The target was a bacterial DUF1499 domain-containing protein: MVSSGSGAGVEGLGATENKLAPCPNSPNCVSTQSEAKRHAMEPLPYLQTREASKERILSILKGMRRMEIVTLTESTIHVKFRTALWKFVDDVEFLFDDRTRAVHFRSASRVGYYDFGLNRRRMKEISEKYLEAVEN

The starting binder was a nanobody, numbered sequentially along its chain rather than by an antibody scheme: QVQLVESGGGLVQPGGSLRLSCAASGFTLKDYIVNWYRQVPGQGLEWVTSIFQNGKALYADSVKGRFTVSRDNPKSTVSLQMNSLKPEDTGVYYCMALVLGISPTEHWGQGTQVTVSS

The two are predicted to dock like this:
């Protein structure tokens, strides 16, 4: 089941201020800003500063295979992940919200419908590693 | 009724001290991260300090060594001890209680004025 006419994922890239793009109606997306249970994940708390929080996320990402940084701004990180055997691309975006001192994220496949839980598993792994720093 | 209420603000001379309190009613603070922010006239909110559920505290560089945050979970209060106050510490101080679940919940106080002036 591939939805024809889907864009290249451009709409999910540029986070504007405090919002990440909503998840599409397919199961291959997770977001901390979705209220739908099939997409929802918990945001992460800040560390000392926005910069420290960003550095921790980047350190975790750089230890992951097939990761490429797409853009970095003061309040956002956008990376993509590629599979080894195919050109499938997942976009992972982080938004750092100074008002609440919360890190929001969205992980979504650019194409296809089923991701077999990959986007959720990836973000669970990142979240668990990140939270080790909160405990210390 | 759910409320966060700040208290303890006032006028103090440079070098002086104040102790702010943030009290929860209608809910317990034990599951919440508590953040302190301040609003300087004509500027946005500035983060001052956070205290996590386990008591770990973080401080903005501008207040580190001068301010101490603590929590008393049985009393559902958080306190901010402010020492060696400077004119640039002047502002309205807000506490905010946050739990980061699937549907994050945030409660804001209404603020307490701190004025540091000779």
């Amino acid at each position: 089941m591939v939805s024809s006419g889907s864009g290249a994922g451009v709409e999910g890239l540029g986070a504007t201020e405090n919002k990440l793009a909503p998840c599409p109606n397919s199961p291959n997306c997770v977001s901390t800003q979705s209220e739908a249970k099939r997409h929802a994940m918990e945001p992460l708390p800040y560390l000392q500063t926005r910069e420290a929080s960003k550095e921790r996320i980047l350190s975790i990402l750089k230890g992951m295979r097939r990761m490429e940084i797409v853009t970095l701004t003061e309040s956002t990180i956008h990376v993509k992940f590629r599979t080894a055997l195919w050109k499938f691309v997942d976009d992972v975006e982080f938004l750092f919200d100074d008002r609440t001192r919360a890190v929001h994220f969205r992980s979504a496949s650019r194409v296809g419908y089923y991701d077999f839980g990959l986007n959720r598993r990836r973000m669970k792994e990142i979240s668990e590693k990140y939270l080790e720093a909160v405990e210390n | 009724q759910v409320q966060l209420v700040e208290s303890g603000g006032g006028l103090v001379q440079p070098g002086g001290s104040l102790r702010l309190s943030c009290a929860a009613s209608g809910f317990t603070l034990k599951d919440y991260i508590v953040n302190w922010y301040r609003q300087v006239p004509g500027q946005g909110l500035e983060w001052v300090t956070s205290i996590f559920q386990n008591g770990k505290a973080l401080y903005a560089d501008s207040v580190k060594g001068r301010f101490t945050v603590s929590r008393d979970n049985p009393k559902s209060t958080v306190s901010l001890q402010m020492n060696s106050l400077k004119p640039e510490d002047t502002g309205v101080y807000y506490c905010m209680a946050l739990v980061l679940g699937i549907s994050p919940t945030e409660h804001w106080g209404q603020g307490t004025q701190v004025t540091v002036s000779s």

All structures and outcomes described here were computed predictions, and none was confirmed by experiment.

The first trial made two changes to the binder, p.Ile33Ser and p.Ile102Leu, and predicted affinity was lower than for the starting design, which remained the parent. Ile33 in CDR1 had only grazed target Pro45, while Ile102 in CDR3 had rested against target Ala40, Met41 and Glu42. The variant could not be placed reliably on the target, so its contacts were unknown, and either change could have been responsible.

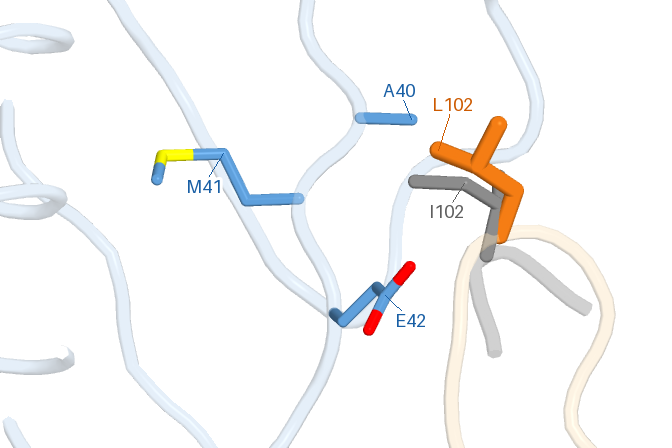
The p.Ile102Leu change is overlaid on the parent's pose near target Ala40, Met41 and Glu42, with the old side chain gray, the new one orange and target residues blue. Only one of the repeated predictions is pictured each time, with dashes for its possible hydrogen bonds; the text goes by what most predictions agree on, which may be fewer bonds.

Trial 2 combined p.Leu58Ala with p.Tyr59Trp in CDR2 and gave lower predicted affinity. In the parent, Leu58 lay against target Leu47, and the backbone of Tyr59 hydrogen-bonded to target Gln48. Alanine may have been too short to reach the leucine, or tryptophan may have displaced that backbone, but no dependable pose emerged to tell these apart.

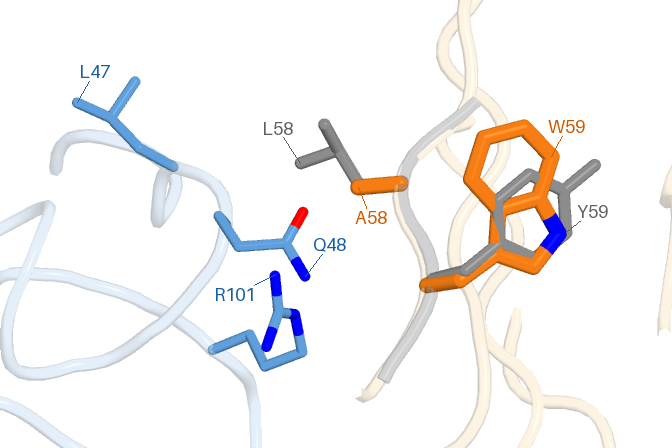
The p.Leu58Ala and p.Tyr59Trp changes are laid onto the parent's pose beside target Leu47, Gln48 and Arg101.

With p.Asn35Leu and p.Leu58Phe in trial 3, predicted affinity was again lower. Binder Asn35 in CDR1 had brushed target Thr100 and Arg101, polar neighbours that might suit an amide better than a leucine. Phenylalanine, meanwhile, put a larger, stiffer group where Leu58 had met target Leu47. The variant's placement was uncertain, leaving both explanations tentative.

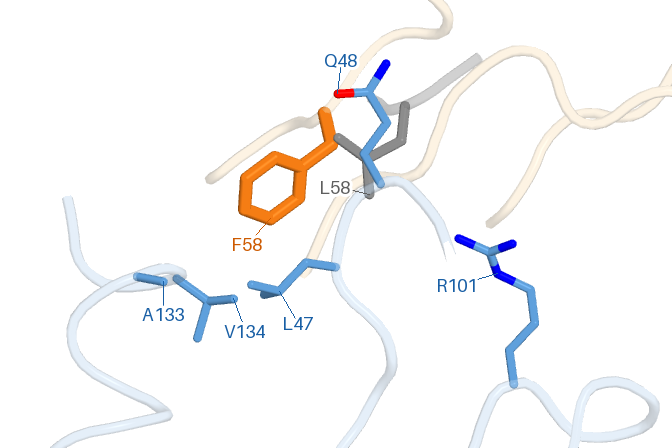
The p.Leu58Phe change is shown with target Leu47, Gln48, Arg101, Ala133 and Val134.

Trial 4 introduced p.Phe52Leu and p.Ile102Pro, which together lowered predicted affinity. The ring of Phe52 in CDR2 had covered target Pro45 and Val134, and leucine offers less surface to such a nonpolar patch. Proline restricts the backbone and could have bent CDR3 away from target Ala40, Met41 and Glu42, though there was no reliable pose in which to check this.

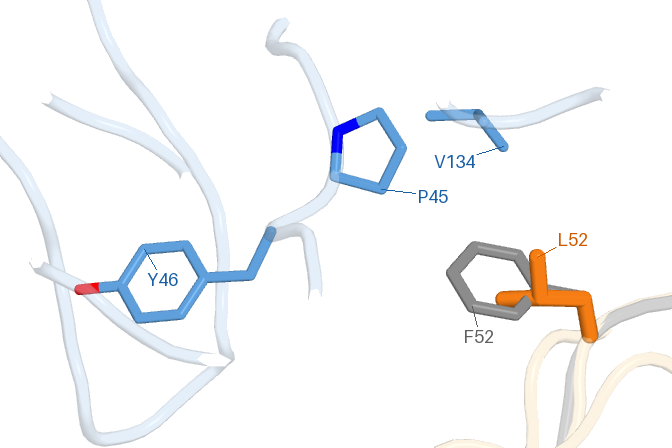
The p.Phe52Leu change is superimposed on the parent's pose near target Pro45, Tyr46 and Val134.

In trial 5, p.Met96Gln and p.Leu100Ser left predicted affinity below the parent's. Within CDR3, Met96 had leaned on target Thr100, and Leu100 on target Pro43, Leu44 and Pro45. The new arrangement was unresolved, but both changes replaced a hydrophobic side chain with a polar one, probably giving up some of the benefit of burying nonpolar surface.

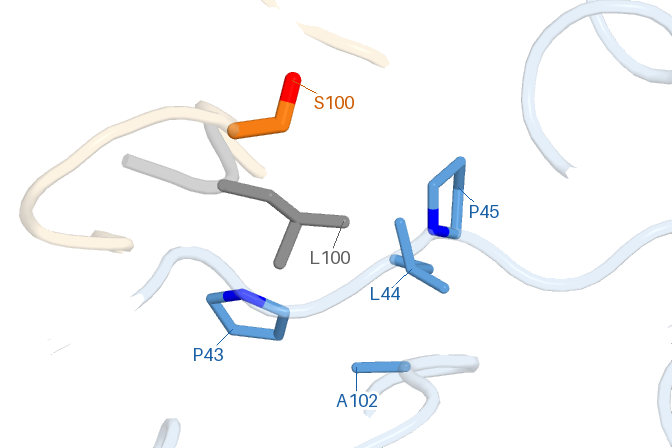
The p.Leu100Ser change is laid onto the parent's pose with target Pro43, Leu44, Pro45 and Ala102.

Trial 6 paired p.Lys56Ser with p.Gly101Arg, and predicted affinity was much higher, making this variant the new parent. Lys56 in CDR2 had hydrogen-bonded to the backbone of target Ala133, Val134 and Asn136 and rested against Asn136, whereas Ser56 made no consistent contact. The binder's new Arg101 in CDR3 only skimmed target Glu42 and Pro43, as the glycine had, and binder Ile102 lost its contact with Glu42.

These contacts did not explain the gain. Arginine might have been attracted to the nearby glutamate, or replacing glycine might have steadied the loop, but neither change was tested alone. Both were carried forward.

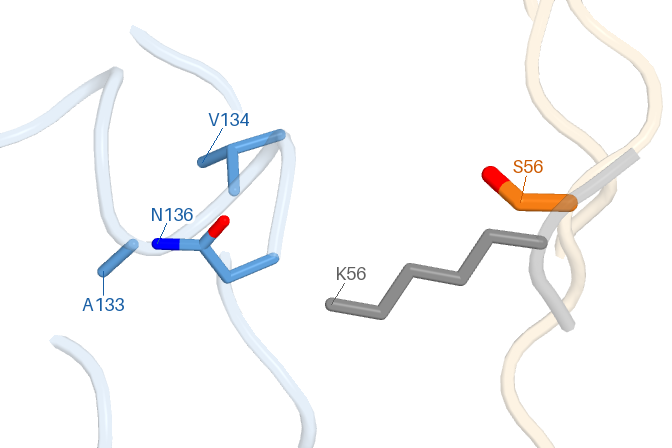
The p.Lys56Ser change appears beside target Ala133, Val134 and Asn136.

Trial 7 applied p.Ser50Gly and p.Glu106Leu to the new parent, and predicted affinity fell. Glu106 in CDR3 had formed a salt bridge with target Arg99, while the uncharged leucine merely brushed Arg99 and Thr100. Gly50 in CDR2 gave up serine's light contact with target Arg101, and framework Tyr37 lost its hydrogen bond to the target's Arg99 backbone. Binder Ser56 gained a hydrogen bond to the backbone of target Val134, and Ile102 reached target Glu35, but these apparently did not repay the losses.

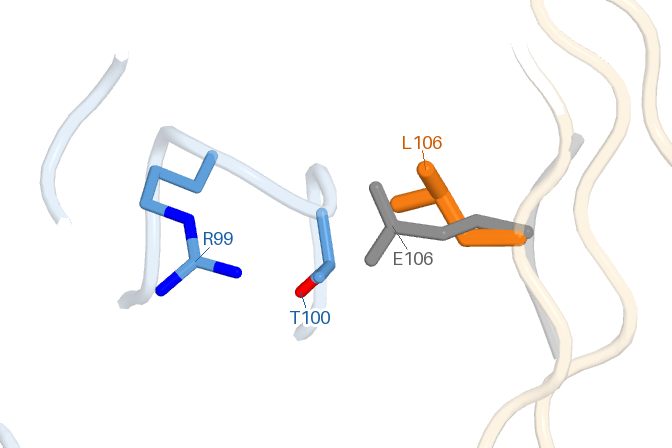
The p.Glu106Leu change is shown with target Arg99 and Thr100, with the parent laid onto the new pose.

The single change in trial 8, p.Val99Leu, left predicted affinity about the same and was not kept. Neither side chain held a persistent contact with the target, so an extra carbon at this CDR3 position probably had little to act on.

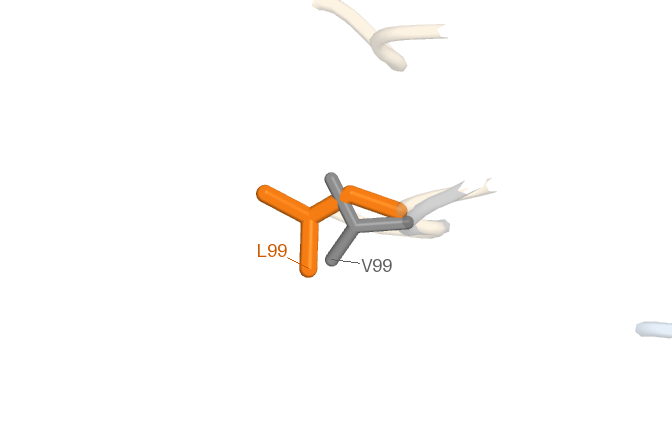
The p.Val99Leu change is shown with no target residue near enough to draw.

In trial 9, p.Ser50Glu and p.Leu100Phe made predicted affinity much lower. The parent's Leu100 nestled against target Pro43, Pro45 and Ala102, and its Ser50 just reached target Arg101. A glutamate near an arginine can look attractive, but both replacements needed more room. Crowding was therefore plausible, although the variant had no trustworthy pose to show it.

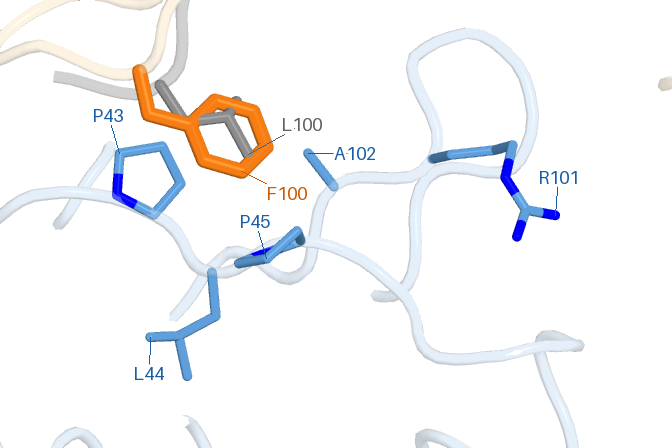
The p.Leu100Phe change is overlaid on the parent's pose among target Pro43, Leu44, Pro45, Arg101 and Ala102.

Trial 10 tested p.Phe52Trp alone, and predicted affinity dropped sharply. Tryptophan lay against target Pro45 and Val134 just as phenylalanine had, so the contact partners did not account for the loss. The larger ring may have fitted less comfortably, since touching the same residues does not guarantee matching their shape.

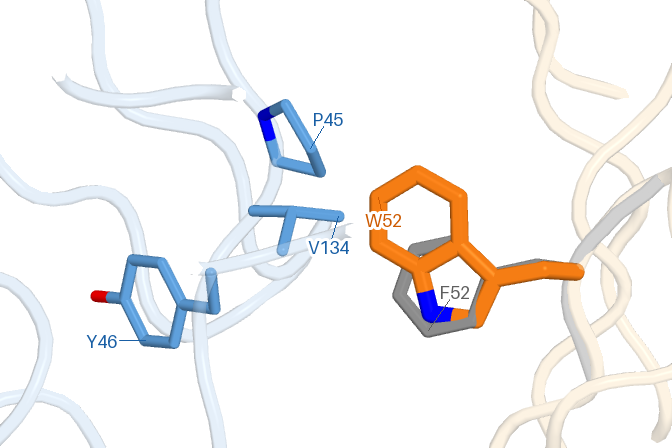
The p.Phe52Trp change is drawn with target Pro45, Tyr46 and Val134, with the parent laid onto the new pose.

For p.Phe52Leu with p.Tyr59Pro in trial 11, predicted affinity was far lower. The complex could not be modelled with confidence. Leucine removed the aromatic ring from target Pro45 and Val134, while proline, which lacks a backbone amide hydrogen and constrains the chain, could have disrupted the backbone hydrogen bond between binder position 59 and target Gln48.

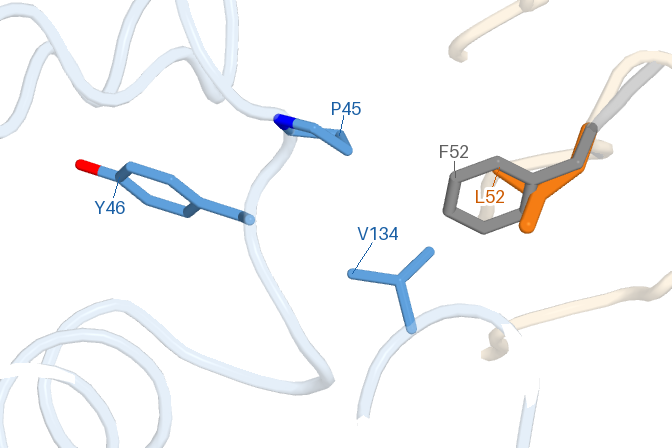
The p.Phe52Leu change is laid onto the parent's pose beside target Pro45, Tyr46 and Val134.

Trial 12 brought together p.Phe52Trp and p.Leu98Asp, with much lower predicted affinity as the result. Leu98 in CDR3 had pressed against target Thr100, where burying a charged aspartate would probably be costly. However, the binding arrangement was uncertain, and tryptophan had already caused a large loss alone, so the aspartate's share could not be judged.

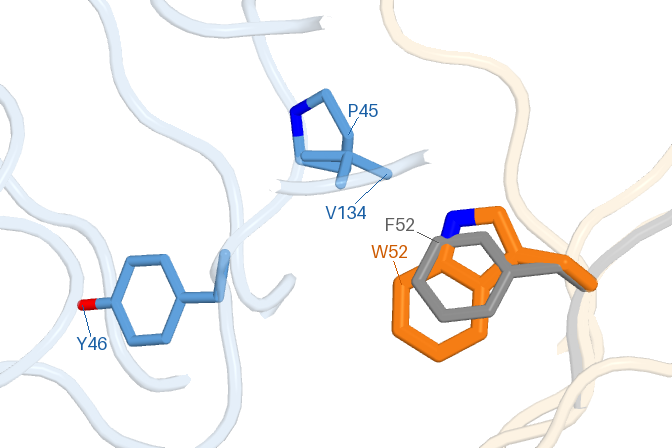
The p.Phe52Trp change is superimposed on the parent's pose with target Pro45, Tyr46 and Val134.

Trial 13 isolated p.Ser50Gly, and predicted affinity was lower. Serine's marginal contact with target Arg101 disappeared, and glycine made no lasting contact of its own. The hydroxyl may have mattered more than that light touch suggested, or glycine may have loosened the local backbone. This also meant that the loss in trial 7 could not be assigned solely to the broken salt bridge.

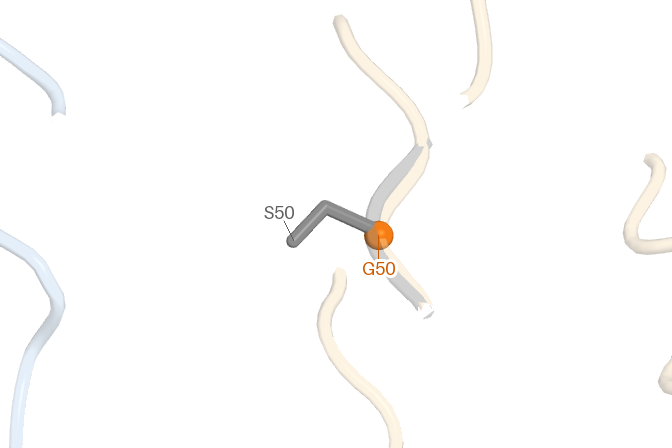
The p.Ser50Gly change is shown with the parent laid onto the new pose and no target residue close enough to draw.

In trial 14, p.Leu100Ile gave far lower predicted affinity. Leucine had fitted against target Pro43, Pro45 and Ala102, whereas the isoleucine variant found no reliable placement. The two residues are equal in size, but isoleucine branches closer to the backbone, which suggested that this site depended on shape as well as hydrophobicity.

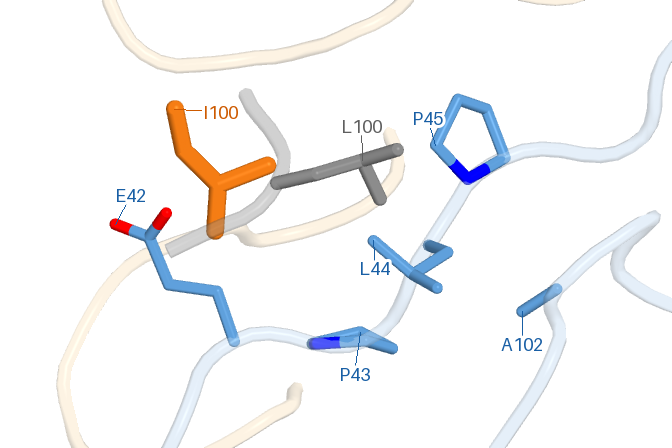
The p.Leu100Ile change appears with target Glu42, Pro43, Leu44, Pro45 and Ala102.

Trial 15 made the change p.Leu98Ile, and predicted affinity was far higher, so this variant became the parent. Both side chains rested on target Thr100, and no new partner for this position explained the improvement. Branching near the backbone may have matched the threonine better or helped hold CDR3 in a suitable shape. The same substitution had thus produced opposite outcomes only two residues apart.

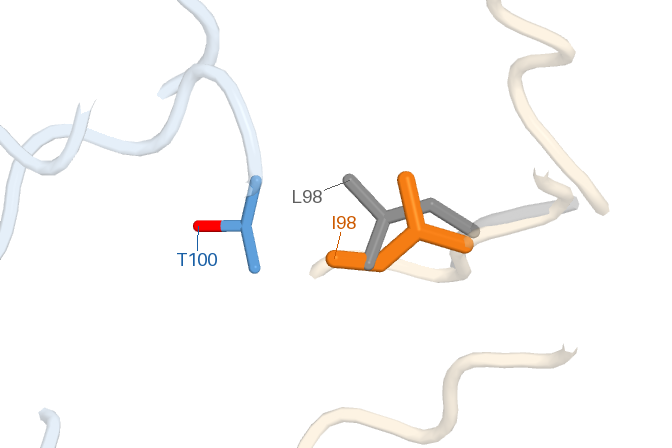
The p.Leu98Ile change is shown next to target Thr100.

Adding p.Ser50Gly and p.Pro104Gly in trial 16 made predicted affinity much lower. In this parent, Ser50 hydrogen-bonded to target Arg101, and Pro104 in CDR3 sat against target Pro43. Neither glycine maintained a contact. Framework Trp108 also came away from target Arg99, although binder Leu58 gained contact with target Leu47. Losing proline's surface and rigidity plausibly added to the cost already seen for glycine at position 50.

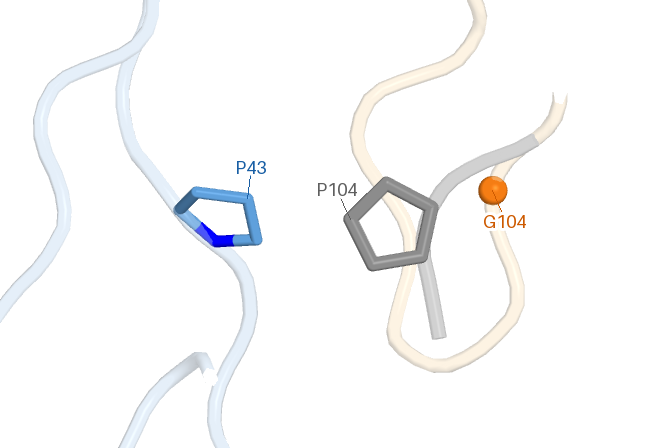
The p.Pro104Gly change is drawn beside target Pro43.

Trial 17 combined p.Leu100Ile with p.Arg101Glu, and predicted affinity fell steeply. Binder Leu100 had lain against target Pro43 and Pro45, while binder Arg101 had grazed target Glu42 and Pro43. The new glutamate might have been repelled by Glu42, but the pose was unreliable, and isoleucine at position 100 had already been enough to cause a large loss.

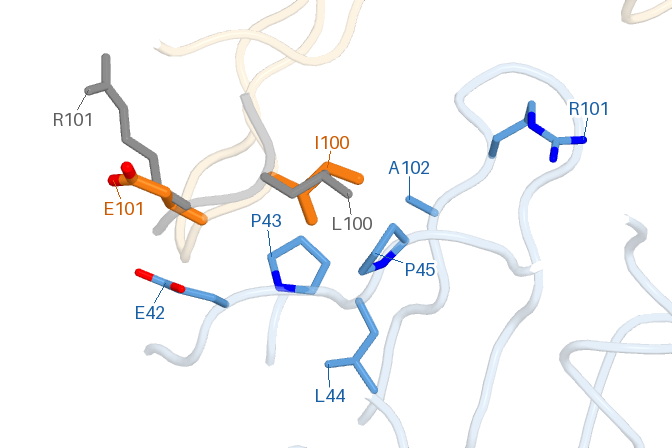
The p.Leu100Ile and p.Arg101Glu changes are overlaid on the parent's pose near target Glu42, Pro43, Leu44, Pro45, Arg101 and Ala102.

The best design overall came from trial 15 and carried p.Lys56Ser, p.Leu98Ile and p.Gly101Arg, with a confidently modelled interface and much higher predicted affinity than the starting nanobody.

Its sequence was: QVQLVESGGGLVQPGGSLRLSCAASGFTLKDYIVNWYRQVPGQGLEWVTSIFQNGSALYADSVKGRFTVSRDNPKSTVSLQMNSLKPEDTGVYYCMAIVLRISPTEHWGQGTQVTVSS

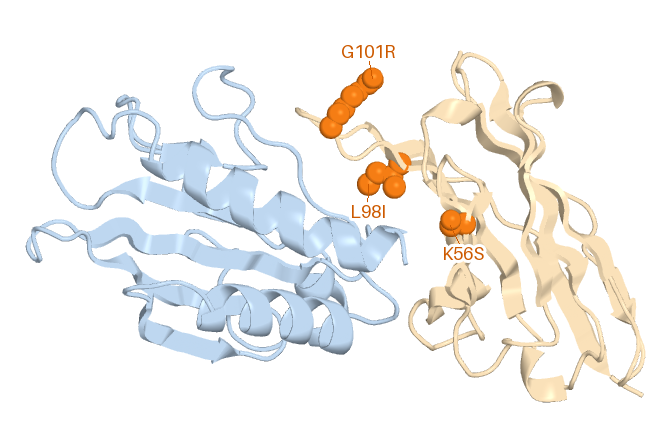
The whole final complex is shown with the target pale blue, the binder pale orange and the side chains that differ from the start as orange spheres.

Taken together, the predictions favored closely fitted hydrophobic side chains around the target's Pro43 and Pro45. Binder Phe52 covered target Pro45 and Val134, Leu100 spanned both prolines, Pro104 met Pro43, and Ile102 extended the contact to target Ala40 and Met41. Against target Thr100, the favored design placed Met96 and Ile98. Single changes gave the clearest evidence, supporting phenylalanine over tryptophan at binder position 52, leucine over isoleucine at 100, and isoleucine over leucine at 98.

For the target's polar residues, the predictions favored keeping a small hydroxyl side chain at binder position 50 for target Arg101 and, less certainly, an acidic one at 106 for target Arg99. Binder Tyr59 supplied a backbone hydrogen bond to target Gln48. The framework took part too, with Tyr37 bonding to the backbone of target Arg99, Trp108 lying against that residue, and Trp47 against target Arg101. Binder Ser56 and Arg101 were favored as a pair, despite making little direct contact.

The changes the predictions most clearly advised against were tryptophan at binder position 52, isoleucine at 100 and glycine at 50. On the weaker evidence of paired changes, they also disfavored polar or charged replacements for the hydrophobic CDR3 contacts, and new prolines or glycines at positions that met the target.